# Shaping an antibody against ribosomal RNA methyltransferase H

The target was bacterial ribosomal RNA large subunit methyltransferase H. Its binding site lay mainly along a helical stretch, bordered by a strand and a loop near the C-terminus.

Target sequence: MAKMIFLTVGSLKNKACLALQEEYLGRIRHYTSCELIEARDATQKIPESENLLKKIGSGDFVVLLDEKGKTVSSTGLAQQIQKWNGQGLKRVVWIVGGAFGVAEEIKKKANLVLSLSSLTLPHELARVVFFEQIYRAFTILKGEKYHHE

Starting antibody Fv: VH: EVQLQESGPSLVKPSQTLSLTCSVTGDSIKNQMWSWIRKFPGNKLEYMGYIFDPDNPFYHPSLKSRISITRDTSKNQYYLQLNSVTTEDTATYYCASFEGDVWGAGTTVTVSS VL: DIVLTQSPATLSVTPGDSVSLSCRASQSIRVSLHWYQQKSHESPRLLIKYASILNSGIPSRFSGSGSGTDFTLSINSVETEDFGMYFCQQTYNVNLTFGGGTKLEIK

The two are predicted to dock like this:
């Protein structure tokens, strides 16, 4: 299974969001090899996106989370992860942008652009929702009771 | 209200297998992750492992060759087996929820000839 | 293994004193550090989760702080029921570990 890299912008400031991120990351580590990389934030979109780009390697499969991306269900996300397991990818890099979003260069590097929901979410809450949905996807793949249809 | 209760022998001979049962009431064992933890003489705690799903338990690396954690959902119980025990395995054994908010009362196991 | 080093090993205080207990991790564990109390003949009791979040039902005289490698449990005005062992525990990686403990005892 490919290593999952969670590439985010800066640290979470809200203590409750930080705790939830760490809880879900801890749970995800039971299913797959993963790493959280917090790229340096900035005051503007382009410098911030440049900091993200420095963390993307050649040959990485890049998934961008963007409100304008393809909306997926929880089961659809699980199916996508299962598909990557069959493709022999080495690294899957998930980009969760900051409050500014990401520059067009990041969007051009993305192999897949996904949306968590049609709702607009604050960036810290969106990061927590992202980690919860990754965990949920693994519980679906294993047939666990966490997810209810 | 979730409650946990350990049961099993209080005395085990060296080289034998230690087997303990945790009985869970107030919740289905399928709904959470469940742990085994032990406290040695001298107040040192060791996280032995936990069952994450029926096919993916986690074990402390130092115990991996001789530990097994399993569950029986029909009895709402989960189990610890520790093979080839020595006197160094003398400890109080606890079952607990993974988050650590619910613990059993503990059962003291002595490994002695 | 992530090693958690607690200091001091023993802390002797009079009820009413305010105290701080230290836990240091051998590598960054971000905020995935939890504090437990264990009194004689009792099971461990979760006090603080994720470095600073007070567990439900725990008195407000308990508080936690820190991130990365250095963590502190503080007790404001120690009460007689607070004497016992205190352990830190990390959940950063899958190999969960405890600190060696600090004994809080009456002076």
């Amino acid at each position: 299974m490919a290593k999952m890299i969670f590439l985010t912008v800066g640290s979470l400031k809200n203590k409750a969001c930080l705790a939830l991120q760490e809880e879900y990351l801890g749970r995800i580590r039971h299913y797959t090899s993963c790493e959280l990389i917090e790229a340096r934030d900035a005051t503007q979109k382009i410098p911030e996106s440049e900091n993200l780009l420095k963390k993307i390697g050649s040959g990485d499969f890049v998934v961008l989370l963007d409100e304008k991306g393809k909306t997926v269900s929880s089961t659809g996300l699980a199916q996508q992860i299962q598909k990557w397991n069959g493709q022999g990818l080495k690294r899957v890099v998930w980009i969760v942008g900051g409050a500014f979003g990401v520059a067009e260069e990041i969007k051009k590097k993305a192999n897949l652009v996904l949306s968590l929901s049609s709702l607009t979410l604050p960036h810290e809450l969106a990061r927590v929702v992202f980690f919860e949905q990754i965990y949920r996807a693994f519980t679906i793949l294993k047939g666990e009771k966490y997810h209810h249809e | 209200e979730v409650q946990l209760q350990e049961s099993g022998p209080s005395l085990v001979k060296p080289s034998q297998t230690l087997s303990l049962t945790c009985s869970v009431t107030g919740d289905s064992i399928k709904n959470q992750m469940w742990s085994w933890i032990r406290k040695f003489p001298g107040n040192k705690l060791e996280y032995m492992g936990y069952i994450f799903d029926p096919d993916n338990p986690f074990y402390h690396p130092s115990l991996k060759s001789r530990i097994s954690i399993t569950r029986d959902t029909s009895k709402n119980q989960y189990y610890l087996q520790l093979n080839s025990v020595t006197t160094e395995d003398t400890a109080t054994y606890y079952c607990a929820s993974f988050e650590g908010d619910v613990w059993g009362a503990g059962t003291t196991v002595t490994v002695s000839s | 293994d992530i090693v958690l080093t607690q200091s001091p090993a023993t802390l002797s205080v009079t009820p009413g004193d305010s105290v701080s207990l230290s836990c240091r991790a051998s590598q960054s564990i971000r905020v995935s550090l939890h504090w437990y109390q264990q009194k004689s003949h009792e099971s461990p009791r979760l006090l603080i989760k994720y470095a600073s979040i007070l567990n439900s039902g725990i008195p407000s005289r308990f508080s936690g702080s820190g991130s990365g490698t250095d963590f502190t449990l503080s007790i404001n005005s120690v009460e007689t029921e607070d004497f016992g062992m205190y352990f830190c525990q990390q959940t950063y990686n899958v190999n969960l570990t405890f600190g060696g403990g600090t004994k809080l005892e009456i002076k």

The helical stretch ran from K15 to Y31, the strand supplied L36 and E38, and the loop supplied E144 and K145. Antibody residues are marked heavy or light and numbered sequentially along each chain; unmarked residues belong to the target.

Nothing was measured in a laboratory: all structures and outcomes were computational predictions. Each design was built from, and compared with, the best one so far, called the reference.

## Heavy F98W and light I53V

Heavy F98, in CDR-H3, only grazed H30, and light I53, in CDR-L2, grazed K15 and A19. The variant seemed, by prediction, to bind far less strongly than the reference, so the starting antibody stayed. No reliable pose emerged, and such faint original contacts did not explain the loss.

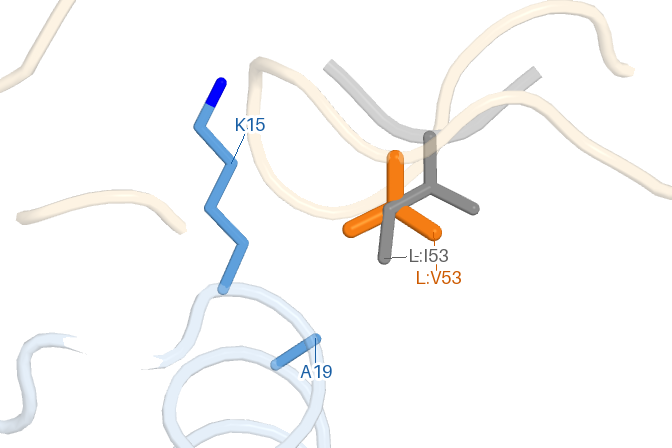
Light I53V beside target K15 and A19, with the old side chain gray, the new one orange and target residues blue. Throughout, dashed lines are the polar contacts of just the one model drawn; the description keeps to bonds found in a majority of the models.

## Light R30G/V31A

In CDR-L1, light R30 formed salt bridges with E22 and E38, while light V31 rested against L18. Against the target, the variant was predicted to perform far worse than the reference and was dropped. It could not be placed confidently. Stripping both side chains probably cost charge pairing and hydrophobic contact together.

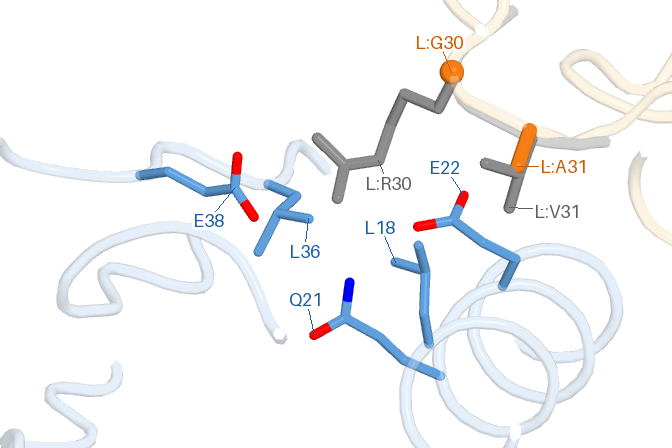
Light R30G/V31A laid onto the earlier pose, with target L18, Q21, E22, L36 and E38.

## Heavy M33A and light S52F

Heavy M33, in CDR-H1, lay against R27, and light S52, in CDR-L2, hardly reached K15. The variant gained predicted affinity and became the reference.

Heavy A33 and heavy F98 now pressed on H30, light F52 lay against K15, and light S32 hydrogen-bonded to E22. Heavy D53 lost its contact with like-charged E144, and light R30 lost its bridge to E38. Either extra room near H30 or an aromatic ring along lysine's hydrocarbon stem could have helped.

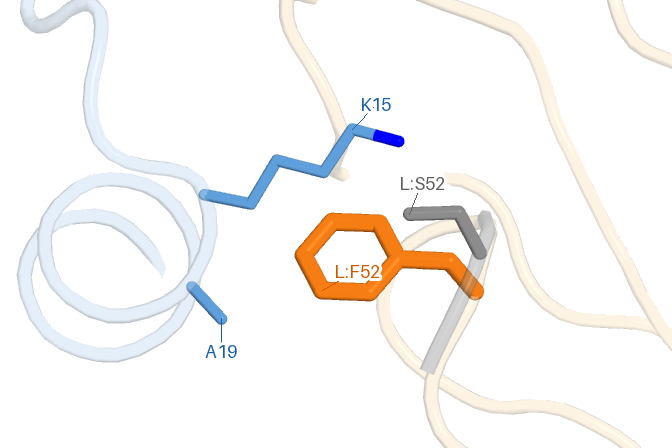
Light S52F with target K15 and A19.

## Light F52P

Proline replaced the light-chain ring that lay against K15. In the prediction, this variant seemed to bind far less strongly than the reference, and it was discarded. Its pose was uncertain. Proline removes the aromatic surface and restricts the backbone, so it may also have distorted CDR-L2.

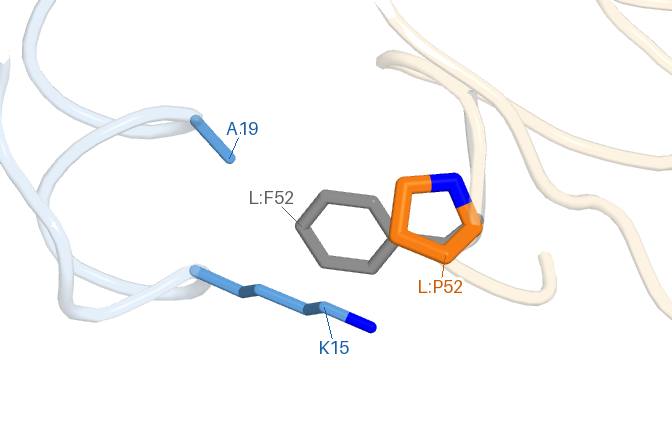
Light F52P with target K15 and A19.

## Light V31F/F52W

Both substitutions added bulk, at light V31 against L18 and E22, and at light F52 against K15. The variant's computed performance fell far below that of the reference, which was kept. There was no dependable pose. Crowding was plausible, although either ring could have caused it.

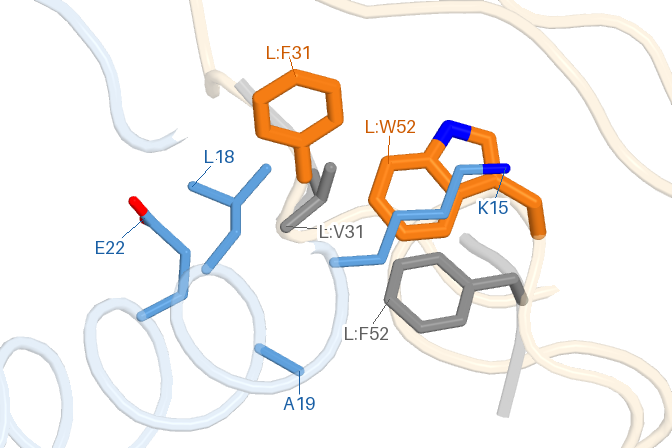
Light V31F/F52W with target K15, L18, A19 and E22.

## Light S32D/Y92P

Light S32 hydrogen-bonded to E22, and light Y92, in CDR-L3, made a backbone hydrogen bond to R29. The variant lost predicted affinity and was set aside.

Light D32 placed a negative charge against E22, light P92 only brushed R29, and heavy Y50 lost its hydrogen bond to H30. Both repulsion and the missing bonds may have contributed.

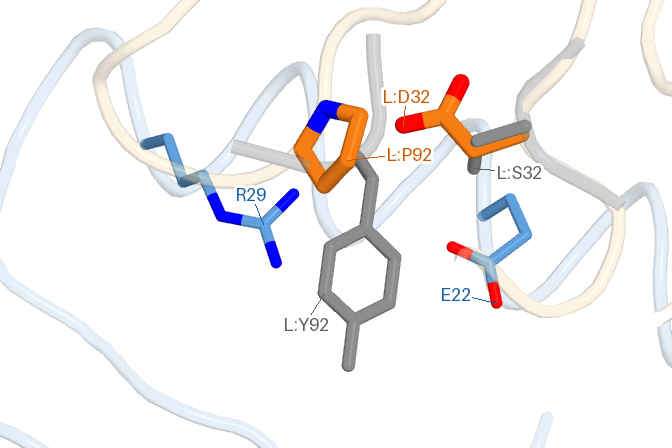
Light S32D/Y92P with target E22 and R29.

## Heavy F98W

Heavy F98, now resting on H30, was changed alone. The variant seemed to bind more strongly than the reference in the prediction, and replaced it.

Heavy W98 reached G26 as well as H30, although heavy Y50 lost its hydrogen bond to H30. Glycine leaves an open patch on a helix, which the broader ring probably covered. The earlier failure involving this substitution may have reflected its partner, light I53V, or the different background, including the bulkier heavy M33.

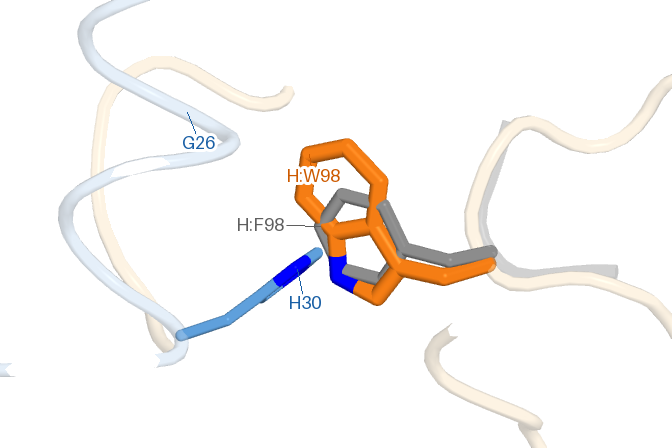
Heavy F98W with target G26 and H30.

## Heavy N31D and light I53V/N95H

Heavy N31, in CDR-H1, skimmed K145, light I53 skimmed A19, and light N95, in CDR-L3, had no consistent target contact. Against the target, the variant was predicted to perform better than the reference, and all three substitutions were carried forward.

Heavy D31 met E144 despite their like charges, while light V53 and light H95 added no contacts. Elsewhere, heavy Y50 regained its hydrogen bond to H30 and light V31 settled against E22. The benefit may have been indirect and could not be assigned to one substitution.

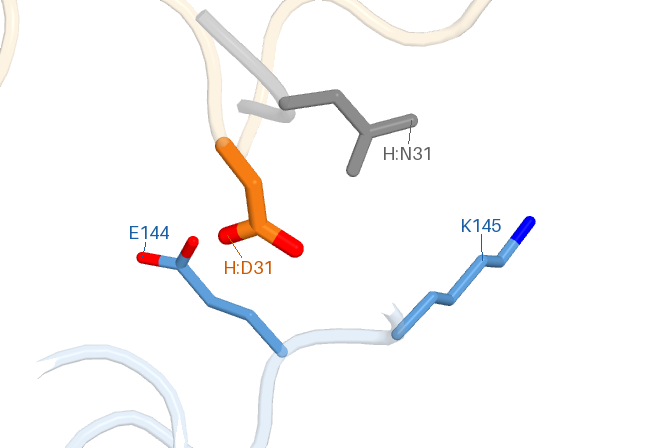
Heavy N31D with target E144 and K145.

## Light Y50N

Light Y50, in CDR-L2, spread across A19, E22 and E23. The variant lost modelled affinity and was not kept. Light N50 touched A19 and hydrogen-bonded to its backbone but no longer covered the glutamates, and heavy Y50 lost its bond to H30. The new bond apparently could not replace the ring's broad contact.

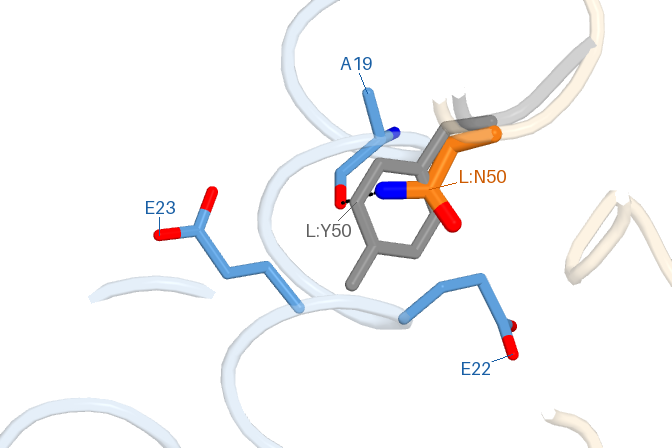
Light Y50N with target A19, E22 and E23.

## Light F52M

Light F52 by now leaned on both K15 and A19. The methionine variant seemed, as modelled, to bind less strongly than the reference, which stayed. Light M52 held only K15, and heavy W98 lost contact with G26. A flexible chain probably supported this edge less well than a flat ring.

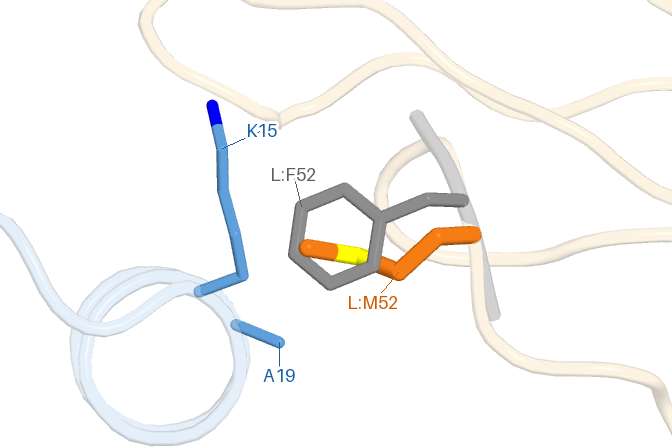
Light F52M with target K15 and A19.

## Heavy F52L/F58L

In CDR-H2, heavy F52 sat against H30 and Y31, while heavy F58 just reached R29. Against the target, the variant was predicted to perform worse than the reference and was dropped.

Heavy L52 kept both partners, heavy L58 had none, and heavy Y50 lost its bond to H30. Heavy D31 traded E144 for a salt bridge with K145, which did not rescue the design. Leucine may have matched the two target rings less well, but that substitution was not tested alone.

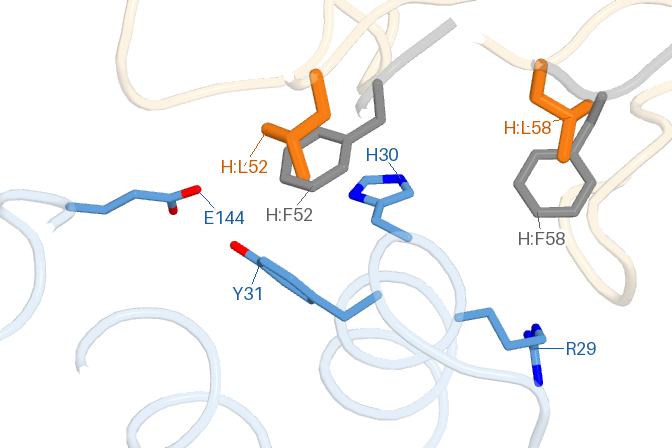
Heavy F52L/F58L with target R29, H30, Y31 and E144.

## Light R30G/V31T/Y92R

Light R30 paired with E22 and touched L36, though it lay near like-charged R29. Light V31 contacted L18 and E22, and light Y92 made its backbone bond to R29. The variant lost much of its predicted affinity and was rejected. No trustworthy pose was found. Losing the salt bridge and introducing arginine at another position near R29 were both plausible causes.

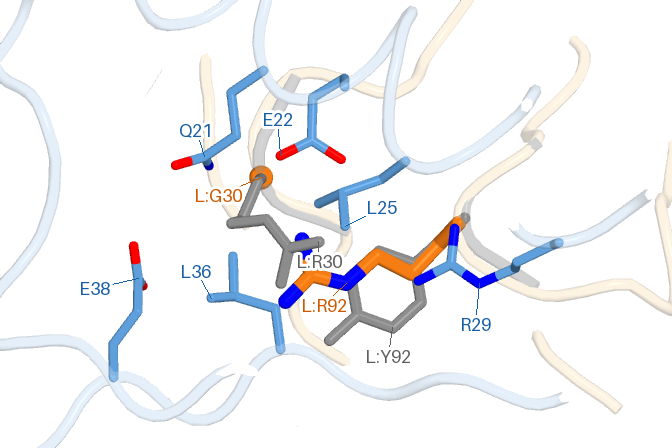
Light R30G/Y92R laid onto the earlier pose, with target Q21, E22, L25, R29, L36 and E38.

## Heavy F58N and light A51N

Heavy F58 grazed R29, and light A51, in CDR-L2, made no lasting target contact. The variant seemed, by computation, to bind more strongly than the reference and took its place. Neither asparagine engaged the target steadily, heavy Y50 lost its bond to H30, and light F52 lost contact with A19. The contacts did not explain the gain.

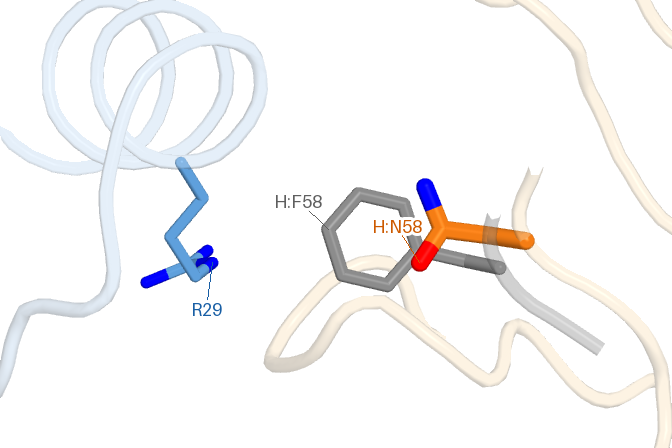
Heavy F58N with target R29.

## Light Y92F

This substitution removed the hydroxyl from light Y92, which had a backbone hydrogen bond to R29. The variant was predicted to perform on par with the reference, so tyrosine stayed. Light F92 made the same bond, suggesting that the hydroxyl was dispensable.

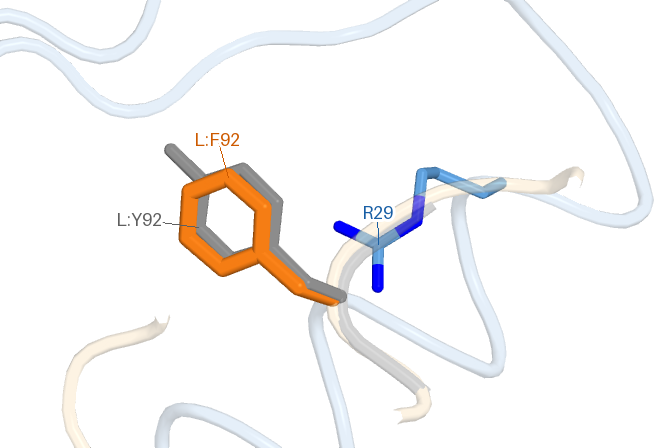
Light Y92F with target R29.

## The final design and what the target favored

The best design carried heavy N31D/M33A/F58N/F98W and light A51N/S52F/I53V/N95H. It was predicted to bind far better than the start, with a confidently modelled interface.

Final sequence: VH: EVQLQESGPSLVKPSQTLSLTCSVTGDSIKDQAWSWIRKFPGNKLEYMGYIFDPDNPNYHPSLKSRISITRDTSKNQYYLQLNSVTTEDTATYYCASWEGDVWGAGTTVTVSS VL: DIVLTQSPATLSVTPGDSVSLSCRASQSIRVSLHWYQQKSHESPRLLIKYNFVLNSGIPSRFSGSGSGTDFTLSINSVETEDFGMYFCQQTYNVHLTFGGGTKLEIK

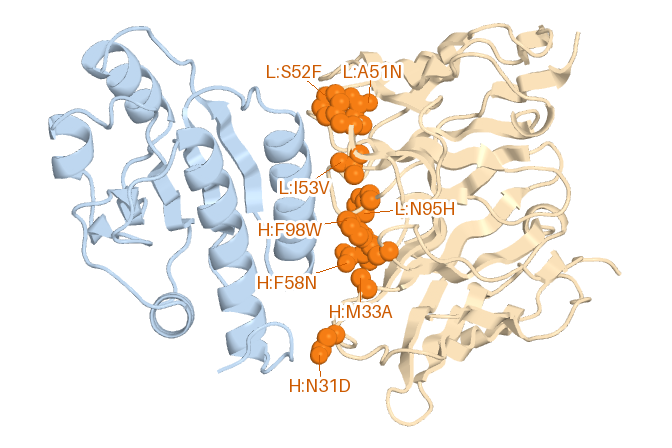
The final complex, with the target pale blue, the antibody pale orange and side chains that differ from the start as orange spheres.

Around G26, H30 and Y31, the predictions favored aromatic surfaces: tryptophan at heavy 98, alongside heavy Y50, heavy F52 and a small heavy A33. The hydrogen bond from heavy Y50 appeared optional, since two improvements lost it.

From K15 to E23, they favored tyrosine at light 50 and phenylalanine at light 52, with light R30 and light S32 complementing E22 and a compact, hydrophobic light V31 against L18. At light 92, either tyrosine or phenylalanine preserved the backbone bond to R29.

The predictions argued against proline or methionine at light 52 and asparagine at light 50. Less certainly, because the substitutions came in groups, they also disfavored removing light R30, enlarging light V31, placing an acid beside E22, and putting proline or arginine at light 92.